Designing a minibinder against a bacterial DUF5335 family protein

The surface this binder covers is a set of strands and loops on a bacterial DUF5335 family protein. It mixes exposed hydrophobic side chains with charged groups and accessible backbone. The binder, 76 residues long, lays two helices across it. Every structure and outcome discussed here is computed, and none is measured.

Target sequence: MTTTEIPQKRWKQFCERISELYRGAVSIHIIGLDGRKRPVADDVPLRTVVLQKQTLCNDVVTIEAGRPDERPLQHQIVEPIRIVLRKDGESGRYNHLEIFGETGTTEIDFHPGINPALLEKLAA

Starting binder: LEDLSIAELLEILRELYRAKQEAMNPLVYHHRVWKAAGGRKDSAEYRAFMAARREYQAFRAAYHRVRRVLEDKRAQ

Folding the sequences together gives this model.
């Protein structure tokens, strides 16, 4: 397993690349600051990941997921602090993403994992 | 800071979060006042806005620093 932190200067491009090129499903959990884990989404198609930068305060990452014929789940991470990507040693694909936000950590599992070629120069 | 327990780090984070959120109100207020006065950087309104921004950013930076320590400790 290999862990890569995405530099903050590349967060917007990273989110755009995932939105444009990844067409799989995700499972999403939230880890509270107290370490307690709860599910948000289970094996639903990822639609978008958008970083909205603010001039005054509180950048926000918005994740939208859901099947085309259903009302989408929308999950927001206020004030992202750190974005960490993990590569699965067996598949060689990025299968896990952690976004550390103001009140907790959002964990995203990709099904299938993200092809490393999609993230070239962003994760290295 | 790295010597602190997870419980101690959480208490510090709670206090820093409160301070950061409280500093946000003057930041938004003085930004609004500055823009309404014409948005000139050579103005008293700009200096007040920048002072509020510095205070907000200081609490935000401290929160981020402690948050990174917490997350690094949990990754061990």
């Amino acid at each position: 397993m290999t862990t890569t932190e995405i530099p903050q200067k590349r967060w917007k491009q990273f989110c755009e690349r995932i939105s444009e090129l990844y067409r799989g499903a995700v499972s999403i959990h939230i880890i509270g600051l107290d370490g307690r884990k709860r599910p948000v989404a289970d094996d639903v198609p990822l639609r978008t990941v958008v970083l909205q930068k603010q001039t005054l305060c509180n950048d926000v990452v918005t994740i939208e997921a859901g099947r085309p014929d259903e009302r989408p789940l929308q999950h927001q991470i206020v004030e992202p602090i750190r974005i960490v990507l993990r590569k699965d040693g067996e598949s060689g694909r990025y299968n896990h993403l952690e976004i550390f936000g103001e009140t907790g950590t959002t964990e995203i599992d990709f099904h299938p994992g993200i092809n490393p070629a999609l993230l070239e120069k962003l994760a290295a | 800071l790295e010597d602190l327990s997870i419980a101690e780090l959480l208490e510090i984070l709670r206090e820093l979060y409160r301070a950061k959120q409280e500093a946000m109100n003057p930041l938004v207020y003085h930004h609004r006042v500055w823009k309404a006065a014409g948005g000139r950087k050579d103005s008293a309104e700009y200096r007040a806005f920048m002072a509020a921004r510095r205070e907000y950013q200081a609490f935000r930076a401290a929160y981020h620093r402690v948050r990174r320590v917490l997350e690094d400790k949990r990754a061990q």

Each candidate is compared with its parent, the best design up to that point. Target residues are identified as such, and all others belong to the binder.

1. Entry for Met24Ser + Tyr56Met + Arg74Asn: relative to the parent, predicted binding deteriorates sharply. In the parent, Met24 on helix 1 and Tyr56 on helix 2 rest against target Cys57. Tyr56 also hydrogen-bonds to target Asn58, and Arg74 to the backbone of target Leu33. The candidate cannot be placed reliably, so we cannot tell which change matters most. The parent stays.

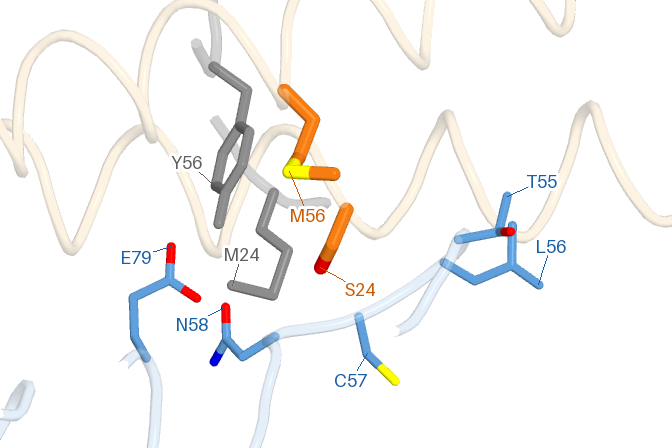
Tyr56Met and Met24Ser near target Cys57, Asn58 and Glu79, with old side chains gray, new ones orange and target residues blue. Each close-up shows one of several predicted models, with close polar atoms joined by dashes; the text follows the consensus of the predictions, so the two can differ.

2. For Gln57Leu + Asp72Tyr, the predicted binding outlook is negative. Position 57 makes no lasting contact in either form. On helix 2, Asp72 forms a salt bridge with target Arg82, and the uncharged tyrosine finds no partner. Arg74 gains contact with target Asp34, while Tyr56 leaves target Cys57. The lost charge pair is a plausible cause, and the parent stays.

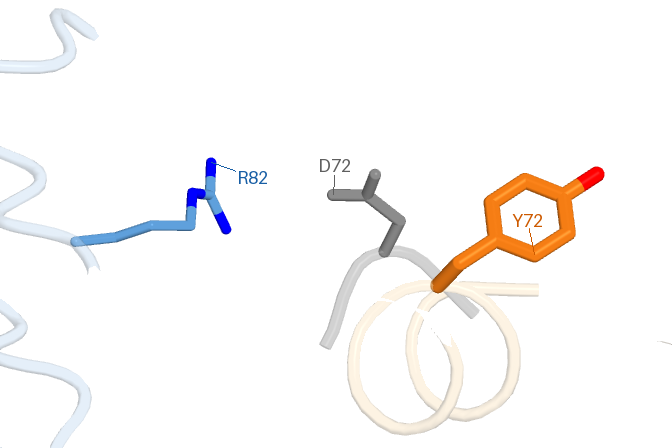
Asp72Tyr beside target Arg82.

3. Introducing Glu71Gln + Asp72Gln greatly decreases predicted affinity. In the parent, Glu71 lies against target Phe100, next to the bridge from Asp72 to target Arg82. Amides roughly preserve size but remove the negative charge, and no dependable binding mode emerges. This suggests that charge matters at this end of helix 2. Neither change is kept.

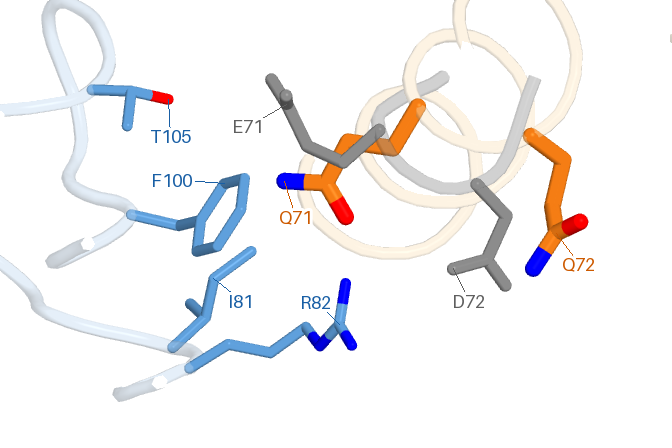
Glu71Gln and Asp72Gln near target Arg82 and Phe100.

4. Met24Val + Phe49Val + Asp72Leu makes predicted binding much weaker. The parent's Met24 and Phe49 cover target Cys57 and Leu56, respectively. Valine has less reach than either, and leucine cannot form a salt bridge with target Arg82. The candidate's position on the target is uncertain, so these explanations remain inferences. The parent stays.

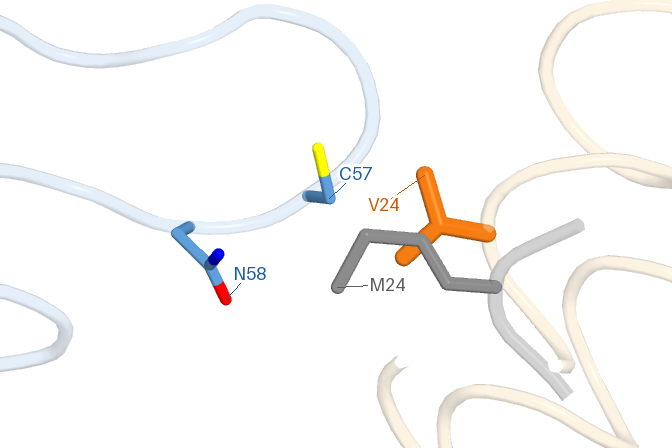
Met24Val near target Cys57 and Asn58.

5. When you put Arg67Met + Glu71Phe into the binder, predicted affinity roughly holds. On helix 2, Arg67 hydrogen-bonds to target Thr105 and the backbone of target Gly101 and Gly104. Methionine gives up these bonds, but still lies against target Leu33 and Ile81 and adds target Glu102. Phe71 meets target Phe100, as glutamate did. Nonpolar contact may offset the lost bonds, but without a gain the parent stays.

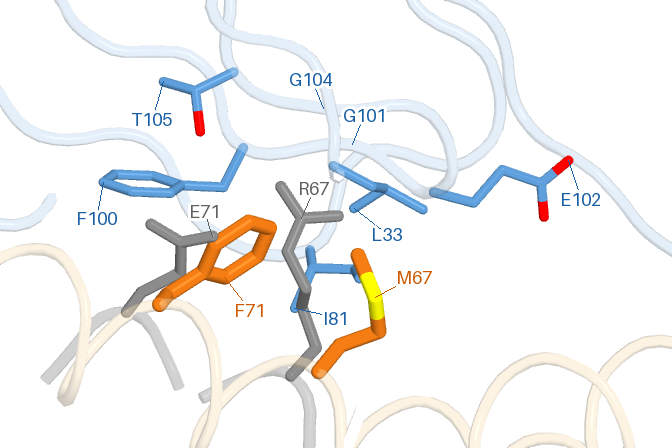
Arg67Met and Glu71Phe among target Leu33, Ile81, Phe100 and Glu102.

6. Entry for Met24Glu + Arg68Tyr: predicted binding improves. Glu24 keeps the contact with target Cys57 and hydrogen-bonds to target Asn58, which Tyr56 releases. On helix 2, Arg68 pairs with target Glu5 but sits close to the like charge of target Arg82. Tyrosine hydrogen-bonds to that glutamate and lies against target Ile81 and Arg82, probably relieving repulsion. Either change could be responsible, and both enter the new parent.

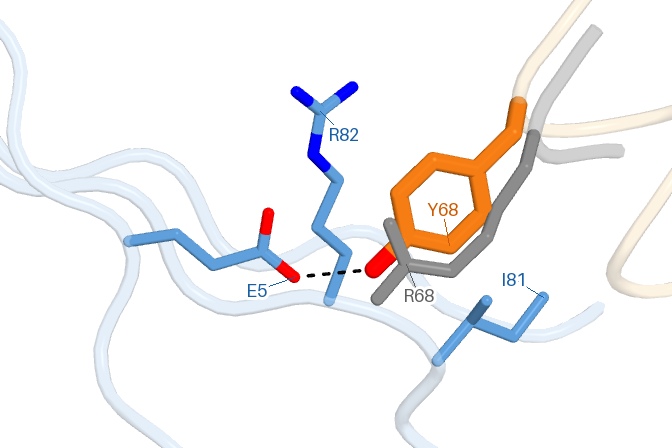
Arg68Tyr among target Glu5, Ile81 and Arg82.

7. For Tyr17Leu + Glu71Asp, the predicted binding outlook is positive. Both side chains shrink yet keep their partners: Leu17 on helix 1 touches target Glu102, and Asp71 touches target Phe100. Lys20 now reaches target Glu79 and Val28 reaches target Leu56, although Tyr68 leaves target Ile81. Smaller residues may let helix 1 settle closer. Both changes are carried forward.

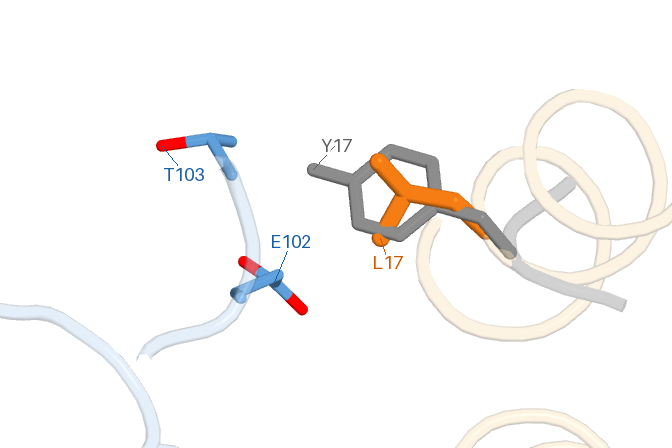
Tyr17Leu near target Glu102 and Thr103.

8. Introducing Val28Lys + Leu70Phe increases predicted affinity. On helix 1, Lys28 maintains the contact with target Leu56, presumably through its hydrocarbon stem. On helix 2, Leu70 only grazes target Leu33, whereas the larger phenylalanine rests against it. Gln21 also gains a hydrogen bond to target Glu102. Fuller coverage of the leucine is a reasonable explanation, though untested alone. This candidate becomes the parent.

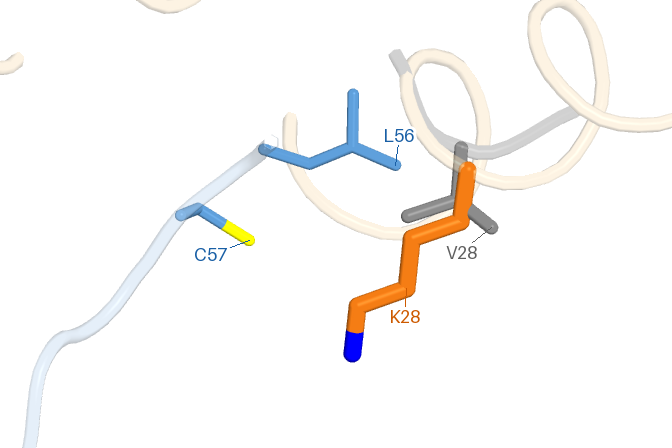
Val28Lys near target Leu56 and Cys57.

9. Tyr56Phe + Tyr68Ile makes predicted binding weaker. Phe56 preserves the ring's contact with target Cys57. Ile68, shorter and without a hydroxyl, loses the hydrogen bond to target Glu5 and the contact with target Ile81 and Arg82. Lys20 also slips from target Glu79. Position 68 looks the likelier cause, and the parent stays.

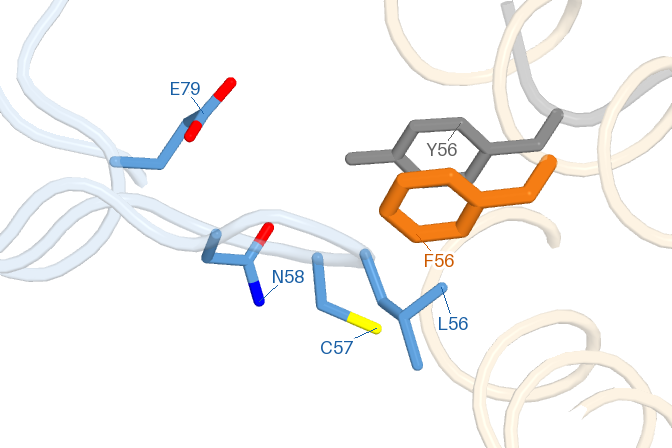
Tyr56Phe near target Leu56, Cys57 and Asn58.

10. When you put Ile12Leu + Leu13Ala + Ala44Pro into the binder, predicted affinity rises. Positions 12 and 13 on helix 1 and 44 on helix 2 have no sustained target contact before or after. Elsewhere, Tyr63 settles against target Glu102, and Arg67 trades its bonds to target Gly104 and Thr105 for one to the backbone of target Glu102. The contacts do not readily explain the gain, which may come from the binder's own fold. All three changes are kept.

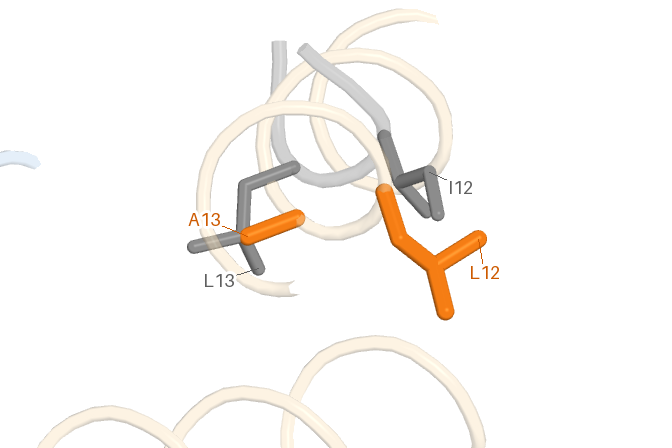
Ile12Leu and Leu13Ala, with no target residue near enough to draw.

11. Entry for His31Trp + His64Arg + Tyr68Asp: predicted binding deteriorates. Trp31 touches target Leu56 as histidine did. Arg64 turns a hydrogen bond with target Glu79 into a salt bridge and adds a bond to the backbone of target Pro80. Asp68, however, loses target Glu5 and only brushes target Arg82, while Gln21 and Tyr63 lose contacts with target Glu102. As in candidate 9, removing Tyr68 may be costly. The parent stays.

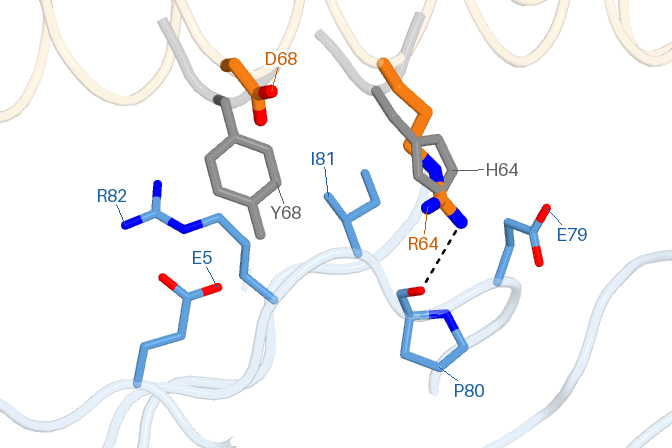
His64Arg and Tyr68Asp near target Glu5, Glu79, Pro80 and Arg82.

12. For Lys20Glu + Asp72Gln, the predicted binding outlook is strongly negative. On helix 1, the parent's Lys20 hydrogen-bonds to target Asn58, touches target Glu79 and forms a salt bridge with target Glu102. Glutamate would bring negative charge between these acids, while Gln72 cannot supply the charge that pairs with target Arg82. No trustworthy arrangement is found for the complex, and the parent stays.

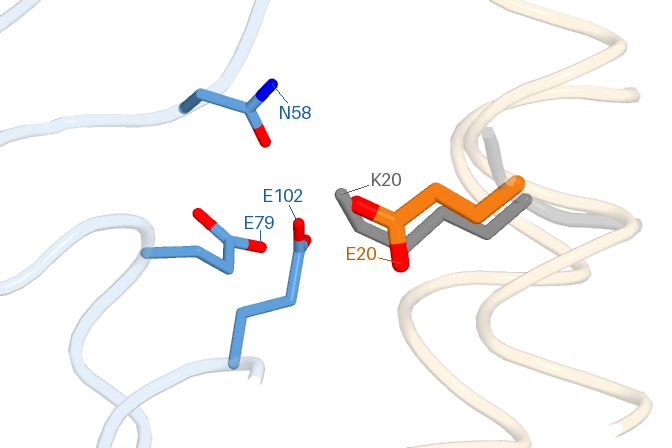
Lys20Glu, laid onto the parent's pose, near target Asn58, Glu79 and Glu102.

13. Introducing Gln21Ala + Arg74Pro greatly decreases predicted affinity. Gln21 hydrogen-bonds to target Glu102, while Arg74, near the end of helix 2, bonds to the backbone of target Gly32 and Leu33 and lies along that leucine. Neither replacement keeps these contacts, and Leu27 leaves target Cys57. Both new side chains lack hydrogen-bond donors, and proline may also distort the helix. Neither is kept.

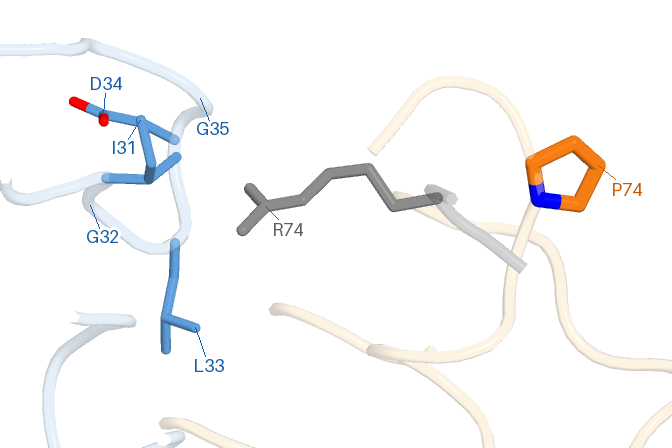
Arg74Pro near target Gly32, Leu33 and Asp34.

14. His64Asn + Arg67Lys makes predicted binding much weaker. Asn64 retains histidine's contacts with target Glu79 and Ile81, and Lys67 retains arginine's except the backbone bond to target Glu102. On helix 1, Lys20, Gln21 and Leu27 each lose a contact. The modest local differences hardly explain so large a fall, especially as Met67 is tolerated in candidate 5. The parent stays.

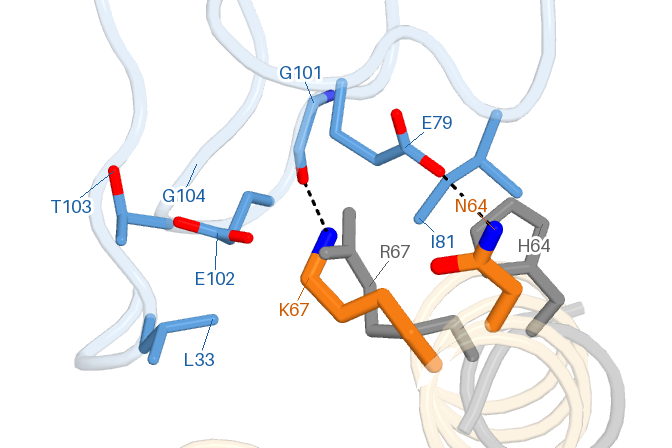
Arg67Lys and His64Asn among target Leu33, Glu79, Ile81, Gly101 and Glu102.

15. When you put Tyr56Arg + His64Asn into the binder, predicted affinity falls steeply. Arg56 gains a hydrogen bond to target Asn58 and a salt bridge with target Glu79, but abandons target Cys57. Glu24 loses target Cys57 and Asn58, and Asn64 keeps target Ile81 but loses target Glu79. New polar bonds apparently do not make up for these losses. Asn64, shared with candidate 14, is also suspect. The parent stays.

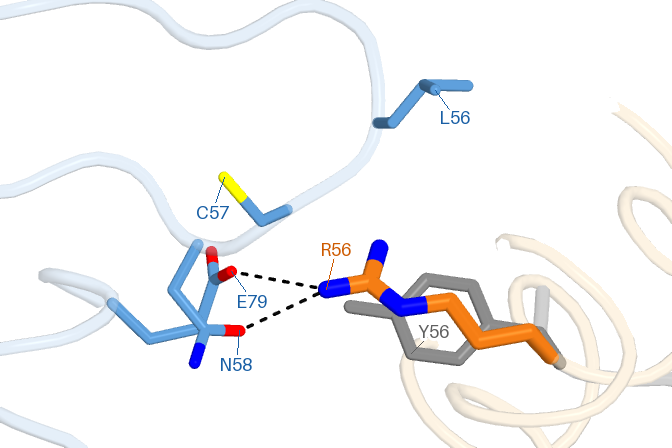
Tyr56Arg near target Cys57, Asn58 and Glu79.

16. Entry for Leu17Val + Glu24Tyr: predicted binding deteriorates sharply. Val17 still touches target Glu102. Tyr24 stays against target Cys57 and removes a like charge near target Glu102, but loses the bond to target Asn58. Leu27 and Lys28 withdraw from target Cys57 and Leu56, respectively, suggesting that the bulky ring displaces helix 1. The parent stays.

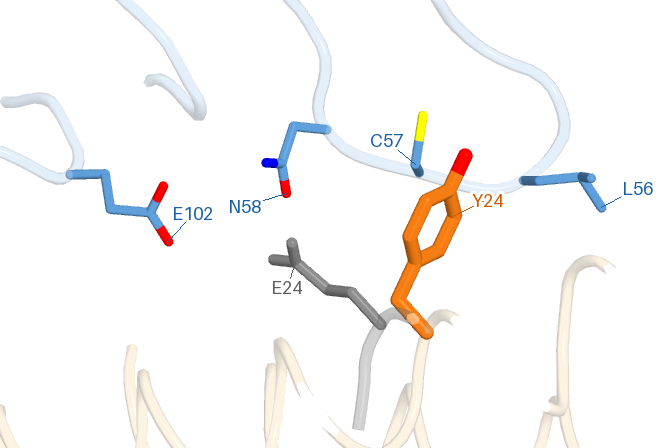
Glu24Tyr near target Cys57, Asn58 and Glu102.

The best design overall is candidate 10, which accumulates Ile12Leu + Leu13Ala + Tyr17Leu + Met24Glu + Val28Lys + Ala44Pro + Arg68Tyr + Leu70Phe + Glu71Asp. It is predicted to bind far better than the start, and its interface is modelled with confidence.

Final binder: LEDLSIAELLELARELLRAKQEAENPLKYHHRVWKAAGGRKDSPEYRAFMAARREYQAFRAAYHRVRYVFDDKRAQ

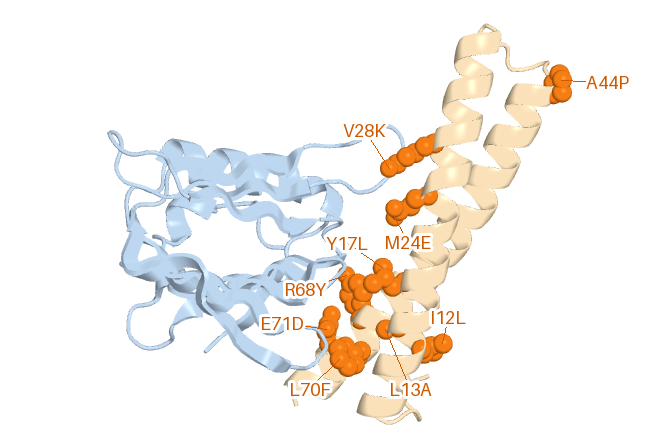
The final complex, with the target pale blue, the binder pale orange and side chains that differ from the start as orange spheres.

What does this target want? Because changes always come in groups, each preference is an inference. The predictions favor covering its exposed hydrophobic residues: Leu27, Lys28, His31, Phe49 and an aromatic ring at 56 around target Leu56 and Cys57, and Leu10 and Phe70 against target Leu33. Long side chains suit position 67, where arginine or methionine spans target Leu33 and Ile81, and the smaller Leu17 and Asp71 suffice against target Glu102 and Phe100.

They also favor matched polar partners: Lys20 and Gln21 for target Glu102, Glu24 for target Asn58, Arg60 and His64 for target Glu79, and Arg74 for the backbone of target Gly32 and Leu33. Near target Arg82, they prefer the negative charge of Asp72 and a neutral Tyr68 long enough to reach target Glu5.

The predictions argue against removing the charge at 72, reversing it at 20, shortening 68 or 74, placing asparagine at 64, and making 24 either small or bulky. An added salt bridge appears to be a poor trade when neighboring contacts are lost with it.